The target, a bacterial DUF433 domain-containing protein: MPIMATATLDWSDCPLVEVIPGKVSGAPLLKNTRLPVEAITGNYDAFREEGLSPDEAIAETLDCYPEAGLDAIKAILSYRAAHQFQAQL

The starting design, a 91-residue minibinder: SPLTIDIAPDARGRYRATLTRAQVRVIAEAARRREPLPIIVREGDRVAEATAKPTVKPLDGGRMLRVNLQIYFRDPNVAIIAARADVDLRQ

Predicted starting complex, target first:
Amino acid sequence: MPIMATATLDWSDCPLVEVIPGKVSGAPLLKNTRLPVEAITGNYDAFREEGLSPDEAIAETLDCYPEAGLDAIKAILSYRAAHQFQAQL
Amino acid sequence: SPLTIDIAPDARGRYRATLTRAQVRVIAEAARRREPLPIIVREGDRVAEATAKPTVKPLDGGRMLRVNLQIYFRDPNVAIIAARADVDLRQ
């Protein structure tokens, strides 16, 4: 079953995310950073594929990007989970 | 002149850094002082100017050191990346 990529989600309702033309080629970014949302979700998914629990994968993702903050990482992941379910329709 | 840091993706696409012992000492000092470090990132034949924001975390009871580099390329249109090295301090 195809997995919807983070780049195809509509992030406009996520208050922590900005899309700015010309900044990182218009990729969805954590506000006021050059950190693509896909870096957060991609690292989390890689840690989960290694067998880490959700909490462990979040902690390891935060270790990679400590300036993102725990709350922002959790919010990004929660937003994706909610909107991936919608995209199934 | 800035350190040249070799990086490569692992099997899951996360970047790993290969660090010499001398580089680890410089990077760990910068991390302790919370000082960004100018670097040259090298991935095979490709090189790019960047600034690293390093952090370090002891592992395995202090026998290993996890070095994480948040890499900010000079080109502002290039996304930041993280590159990691787990270094054996006993060696």

The site combined a helical surface of the target, carrying N43, A46, F47, C64 and the acidic E50, E60, D63 and E67, with loop residues that included V24, R34, L35, P36 and Y65. The binder laid three strands, roughly residues 53 to 84, across the region from E60 to E67, and the loop between the last two ran alongside target R34. Binder R12 and R14 reached the helix bearing A46 and E50. Every structure and binding outcome described here was computed, and none was measured.

When the first change, Y72R, was modeled, the complex was stabilized. The binder's tyrosine had hydrogen-bonded to target E67, and the arginine made a salt bridge there while also lying against target R34. Binder K57 gained a salt bridge to target E60. The added charge pairing presumably outweighed the cost of bringing two arginines together, and this candidate became the current lead.

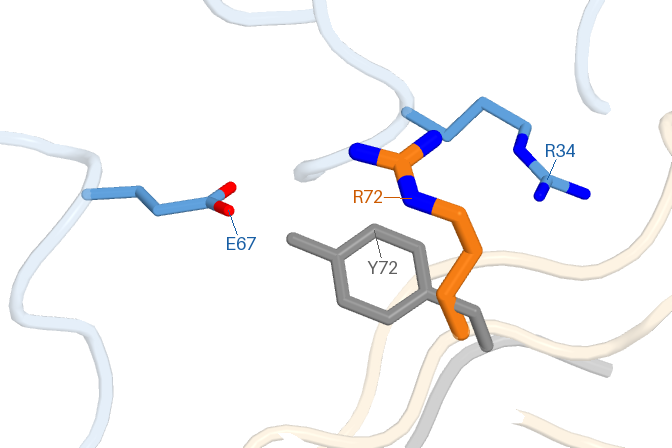
Y72R beside target R34 and E67, with the old side chain in gray, the new one in orange and target residues in blue. Dashes in these pictures mark polar contacts in a single prediction; the text counts only contacts that most of the models share.

Once T55N and A79L were introduced together, the design became a far weaker binder in the prediction. Binder T55, on a strand, had only grazed target D63, while A79, in the loop, had rested on target P36. The candidate could not be placed on the target with confidence, so there were no new contacts to interpret and no way to divide the blame.

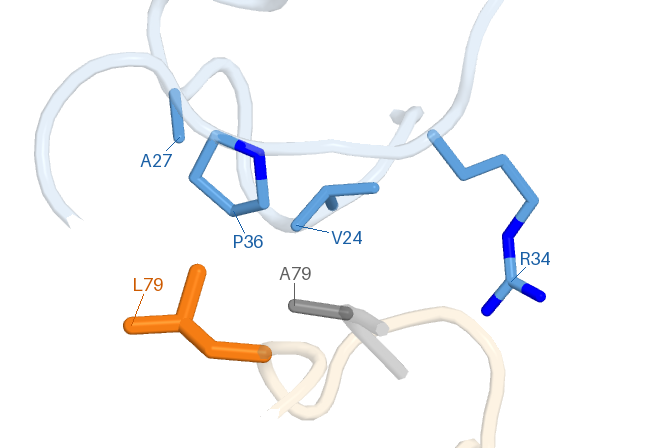
A79L with target V24, A27, R34 and P36.

Against the current lead, the K53R variant lost on predicted affinity. Arginine kept the lysine's salt bridge to target E67, but binder N68, on the neighboring strand, lost its backbone hydrogen bonds to target D63 and C64 and its packing on C64. The larger charged group may have shifted how the strands sat.

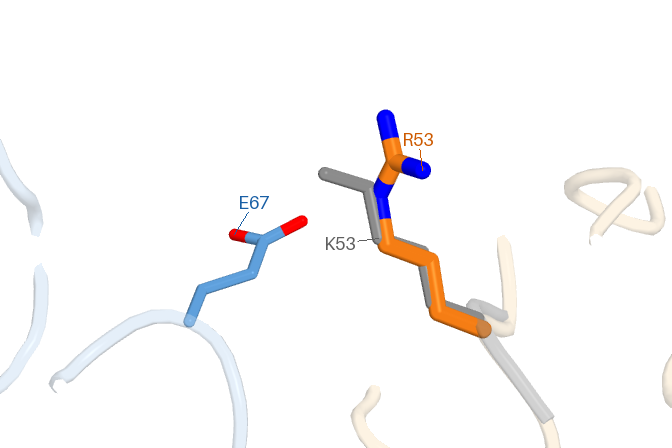
K53R with target E67.

When N77I was modeled, the stability of the complex was essentially unaffected. In the current lead, this loop asparagine merely brushed target G22, K23, V24 and R34. Isoleucine lay against K23 and made a main-chain hydrogen bond with V24, which binder A79 now touched too. These contacts at the rim apparently added little, and the change was not kept.

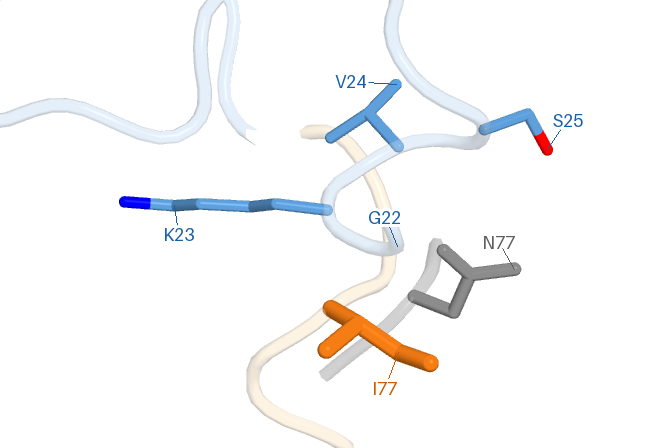
N77I with target G22, K23, V24 and S25.

With P76Y, the design became a weaker predicted binder. The proline's backbone had hydrogen-bonded to target R34, whereas the tyrosine only packed against that residue. Binder R12, K57 and N68 also lost contacts with target A46, E60 and C64, respectively. Proline restricts the backbone, and it may have been holding the loop in a useful shape.

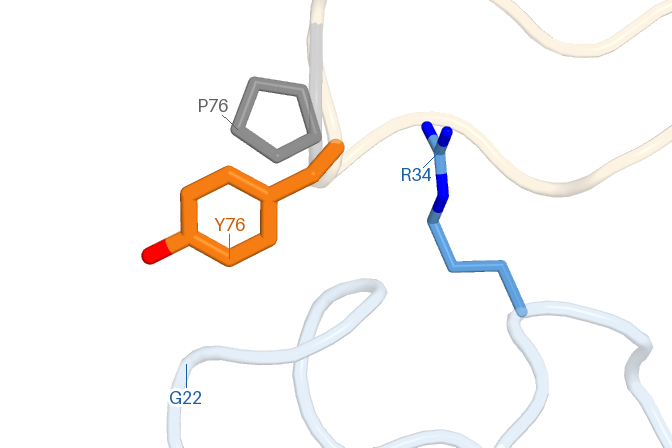
P76Y with target G22 and R34.

The N68M variant lost heavily to the current lead on predicted affinity. From the middle of the three strands, the asparagine had hydrogen-bonded to the backbone of target D63 and C64 and packed on C64. Methionine retained only the packing, while binder Q70 left target Y65 and binder R84 lost its salt bridge to target E60. The likely trouble was that methionine gave up polar contacts and offered nothing in exchange.

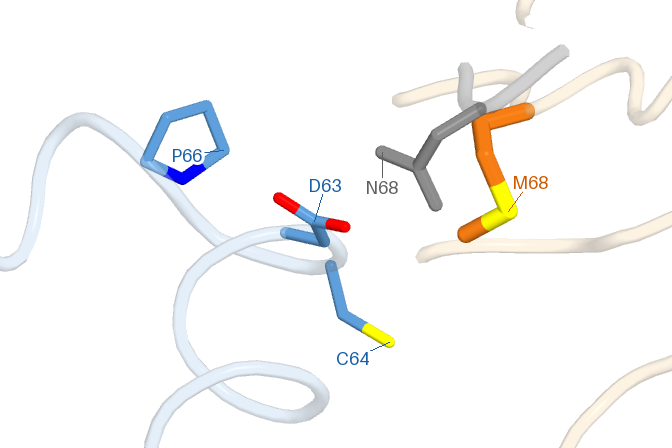
N68M with target D63, C64 and P66.

When K53H was modeled, the complex was strongly destabilized. Histidine, shorter than lysine and mostly uncharged, lost the salt bridge to target E67 and found no lasting partner. Binder Q70 also lost its contacts with target Y65 and E67, and binder N68 its packing on C64. Together with the arginine result, this suggested that both the charge and the slender shape of lysine suited the position.

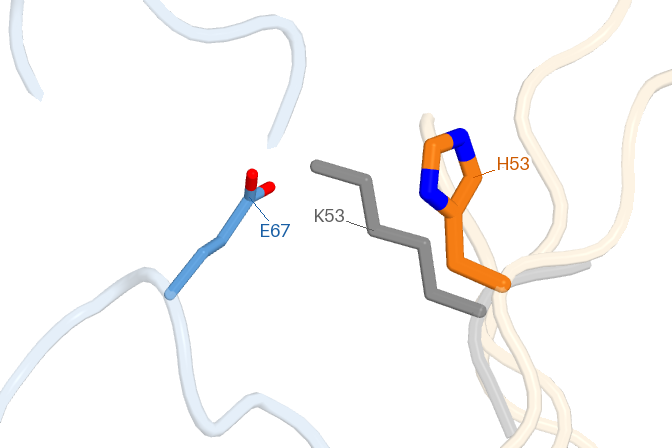
K53H with target E67.

Once Q70V and A82I were introduced, the design was predicted to bind far more weakly. Binder Q70 had packed on target Y65 and E67 and hydrogen-bonded to E67. A82, on the adjacent strand, had sat against target C64 and Y65, with a backbone hydrogen bond to Y65. No reliable complex emerged. Losing the amide or crowding Y65 could each have been responsible.

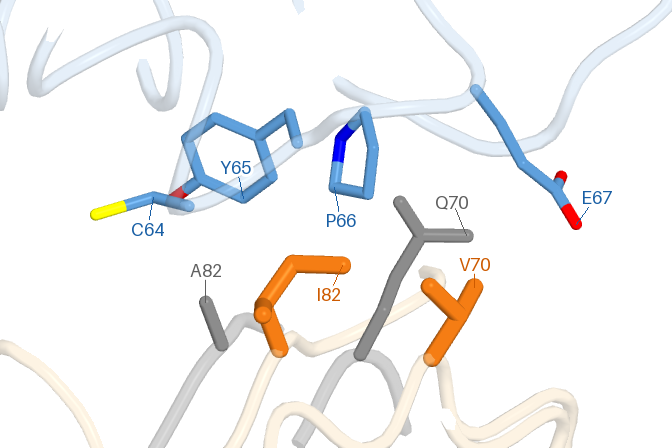
Q70V and A82I with target C64, Y65, P66 and E67.

Against the current lead, the variant carrying V78S and I80T won on predicted affinity. Both loop positions kept their backbone hydrogen bonds to target R34. Threonine still packed on target Y65 but gave up the isoleucine's packing on R34 and L35, and binder R72 lost its salt bridge to target E67. The contacts therefore did not explain the gain, though smaller, polar side chains may have suited this loop. Both changes were carried forward in the new lead.

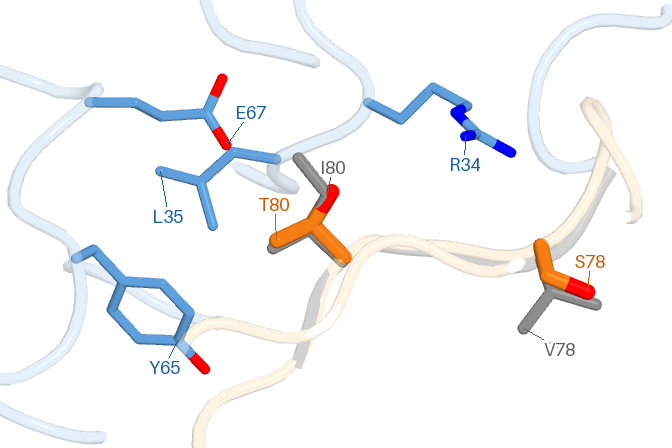
V78S and I80T with target R34, L35, Y65 and E67.

When A82Q and R84A were modeled together, the complex was greatly destabilized. Glutamine still touched target C64 and Y65 but lacked the backbone hydrogen bond to Y65, and removing the arginine removed a salt bridge to target E60. Binder N68 lost its hydrogen bonds as well, and new peripheral contacts from binder R12 and N77 did not compensate. Either change could have done the damage.

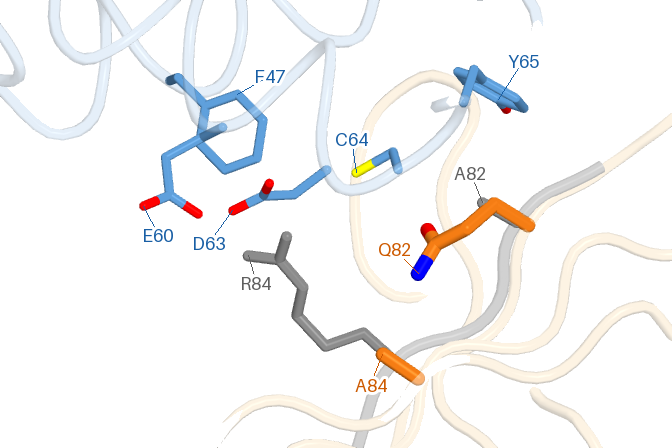
A82Q and R84A with target F47, E60, D63, C64 and Y65.

With R14Y in place, the design became a weaker binder by prediction. The arginine had lain across target N43 and A46 and formed a salt bridge with E50. Tyrosine traded all of that for packing on target F47, and an aromatic contact seemed a poor substitute for charge pairing on this helix.

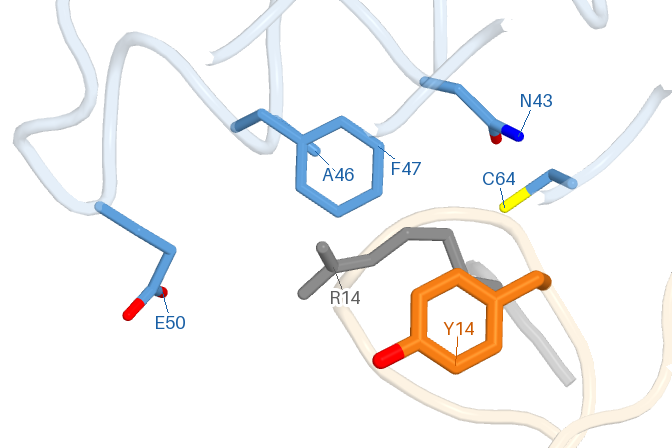
R14Y with target N43, A46, F47, E50 and C64.

The variant with A79P and T80S fell far behind the current lead on predicted affinity. Proline touched target V24 as well as P36, while serine kept the main-chain bond to target R34 but no longer packed on Y65. Binder Q70 lost a hydrogen bond to the backbone of target E67, although binder R14 and K53 picked up contacts. Proline may have distorted the loop, or the threonine's methyl group may have been missed.

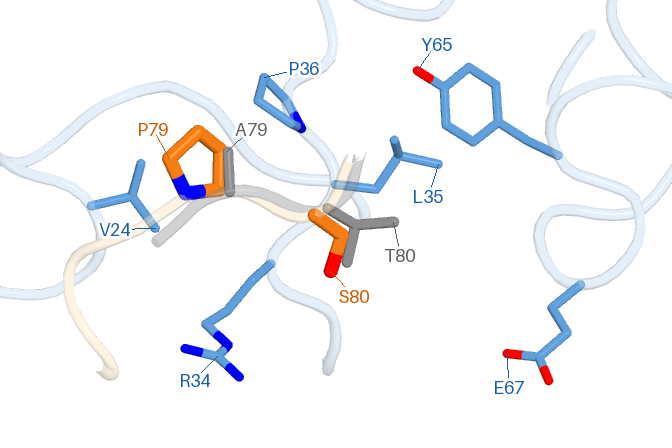
A79P and T80S with target V24, R34, L35, P36, Y65 and E67.

When N68K was modeled, the complex was sharply destabilized. Lysine packed on target D63 and formed a salt bridge with it, but abandoned C64 and both backbone hydrogen bonds. Binder K57 and R66 lost their salt bridges to target E60, and binder Q70 came off Y65. Another positive charge in an already basic cluster probably disturbed more pairings than it added.

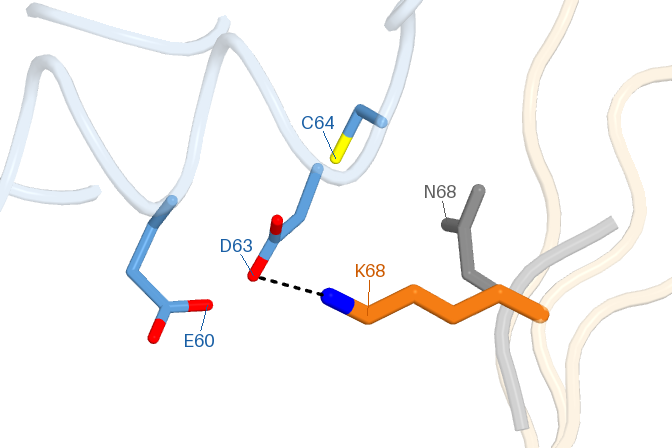
N68K with target E60, D63 and C64.

Once A82L was introduced, the design became a much weaker predicted binder. Leucine still packed on target C64 and Y65, but the backbone hydrogen bond to Y65 disappeared, as it had with glutamine. Binder N68 lost its bond to C64 and binder R14 its packing on target N43 and A46, although binder K53 regained a salt bridge to E67. Made alone, this change suggested that bulk at position 82 kept the strand from approaching closely.

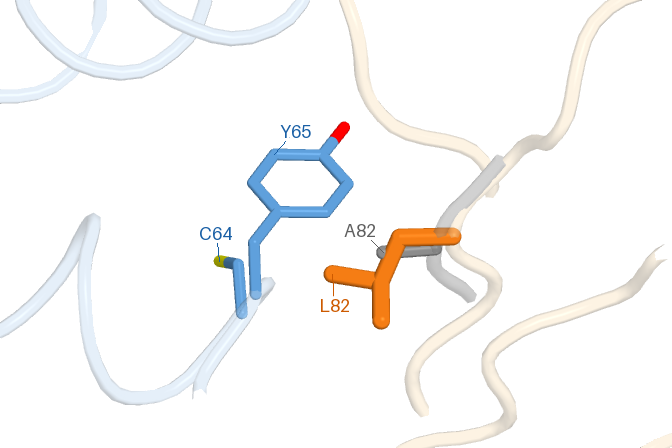
A82L with target C64 and Y65.

Against the current lead, the R66K variant roughly tied on predicted affinity. Lysine kept the arginine's salt bridge to target E60 and added one to D63, while binder K57 let go of E60 and binder R84 touched target C64. The charge pairs seemed simply to have been redistributed, and the lead retained arginine.

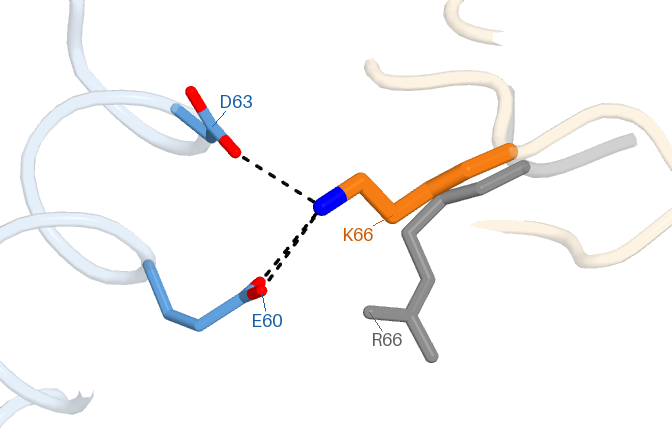
R66K with target E60 and D63.

When R14G and I81M were modeled together, the complex was severely destabilized and its arrangement became uncertain. Glycine removed the side chain that had engaged target N43, A46 and E50, whereas binder I81 had hardly reached target Y65. The lost arginine was the more obvious suspect, given R14Y, but neither change was tried alone.

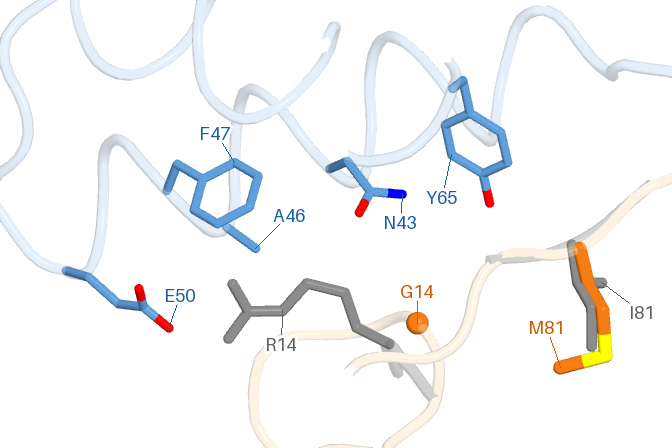
R14G and I81M, laid onto the earlier design's pose, with target N43, A46, F47, E50 and Y65.

With R12N and A79N introduced, the design was expected to be a far weaker binder. In the current lead, R12 had formed salt bridges with target E49 and E50, and asparagine kept only its packing on A46. N79 still met target P36, and binder R14 gained contact with F47. The lost charge, a polar amide against a nonpolar ring, or both could have accounted for the drop.

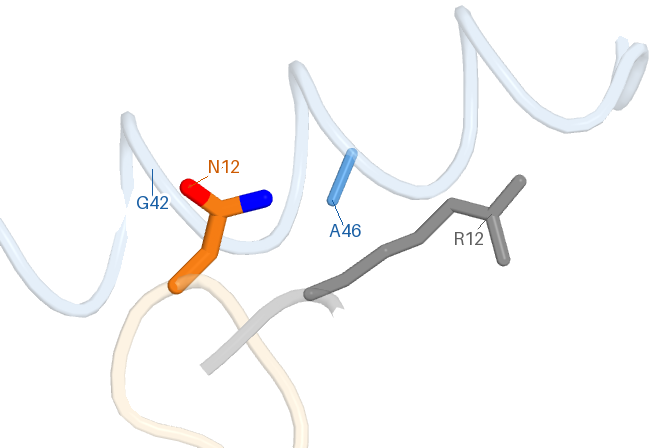
R12N with target G42 and A46, the old binder laid onto the new pose.

The variant carrying A79L alone lost badly to the current lead on predicted affinity. Leucine reached target V24 in addition to P36, but distant contacts shifted. Binder R12 and R14 left target A46, R12 engaged G42 and D45, and binder Q70 stopped packing on E67. Extra bulk in the loop probably displaced the binder, which would fit the poor showing of every candidate that enlarged A79.

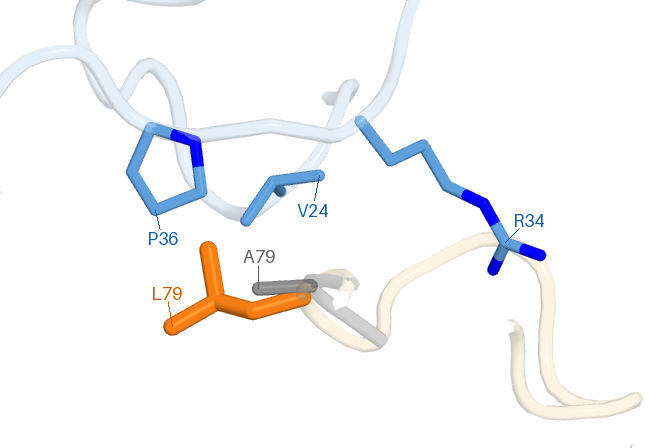
A79L with target V24, R34 and P36.

When N68Y was modeled, the complex was stabilized. Tyrosine gave up the asparagine's backbone hydrogen bonds, but it packed across target F47, E60, D63 and C64 and hydrogen-bonded to E60. Binder T55 now packed on D63 and bonded to its backbone, and binder K53 lay against target P66. Binder R14, P76 and R84 lost contacts with target A46, R34 and E60, respectively. Unlike methionine or lysine, the ring apparently covered this patch broadly while still supplying an uncharged polar tip, and the change was kept.

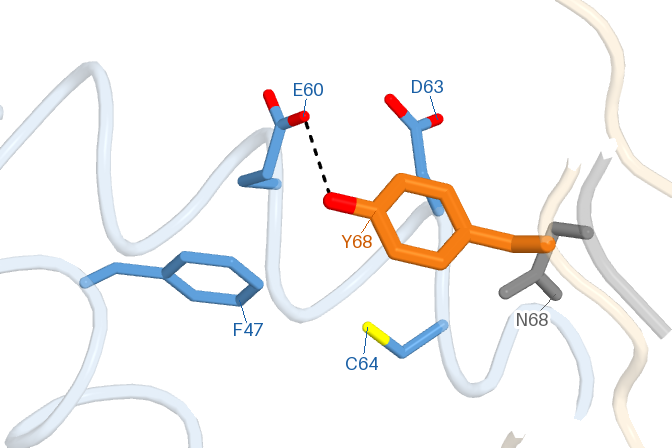
N68Y with target F47, E60, D63 and C64.

That candidate was the best overall. It carried N68Y, Y72R, V78S and I80T, had a confidently modeled interface, and was predicted to bind far better than the starting design.

The final sequence: SPLTIDIAPDARGRYRATLTRAQVRVIAEAARRREPLPIIVREGDRVAEATAKPTVKPLDGGRMLRVYLQIRFRDPNSATIAARADVDLRQ

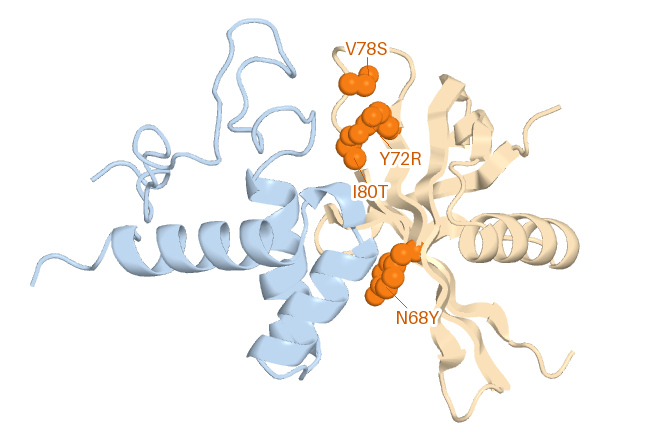
The final complex, with the target in pale blue, the binder in pale orange and the side chains that differ from the start as orange spheres.

For this target, the predictions favored a tyrosine at binder position 68, spanning target F47 and C64 and bonding to E60, surrounded by basic residues facing the acidic surface. In the final model, binder R14 paired with target E50, K57 with E60 and D63, R66 with E60, and R72 with E67. Lysine did about as well as arginine at 66 but was preferred at 53. Binder Q70 lay along target Y65 to E67, while the backbone at binder positions 73, 75, 78 and 80 held target R34, with serine at 78 and threonine at 80 favored as a pair.

The models also favored small residues at the close approaches, with alanine at 79 against target P36 and at 82 against C64 and Y65. They argued against enlarging either one, placing methionine or lysine at 68, or trading R14 or P76 for tyrosine. A new local contact seldom improved predicted binding when it came at the expense of contacts elsewhere, with the broad fit of Y68 the notable exception.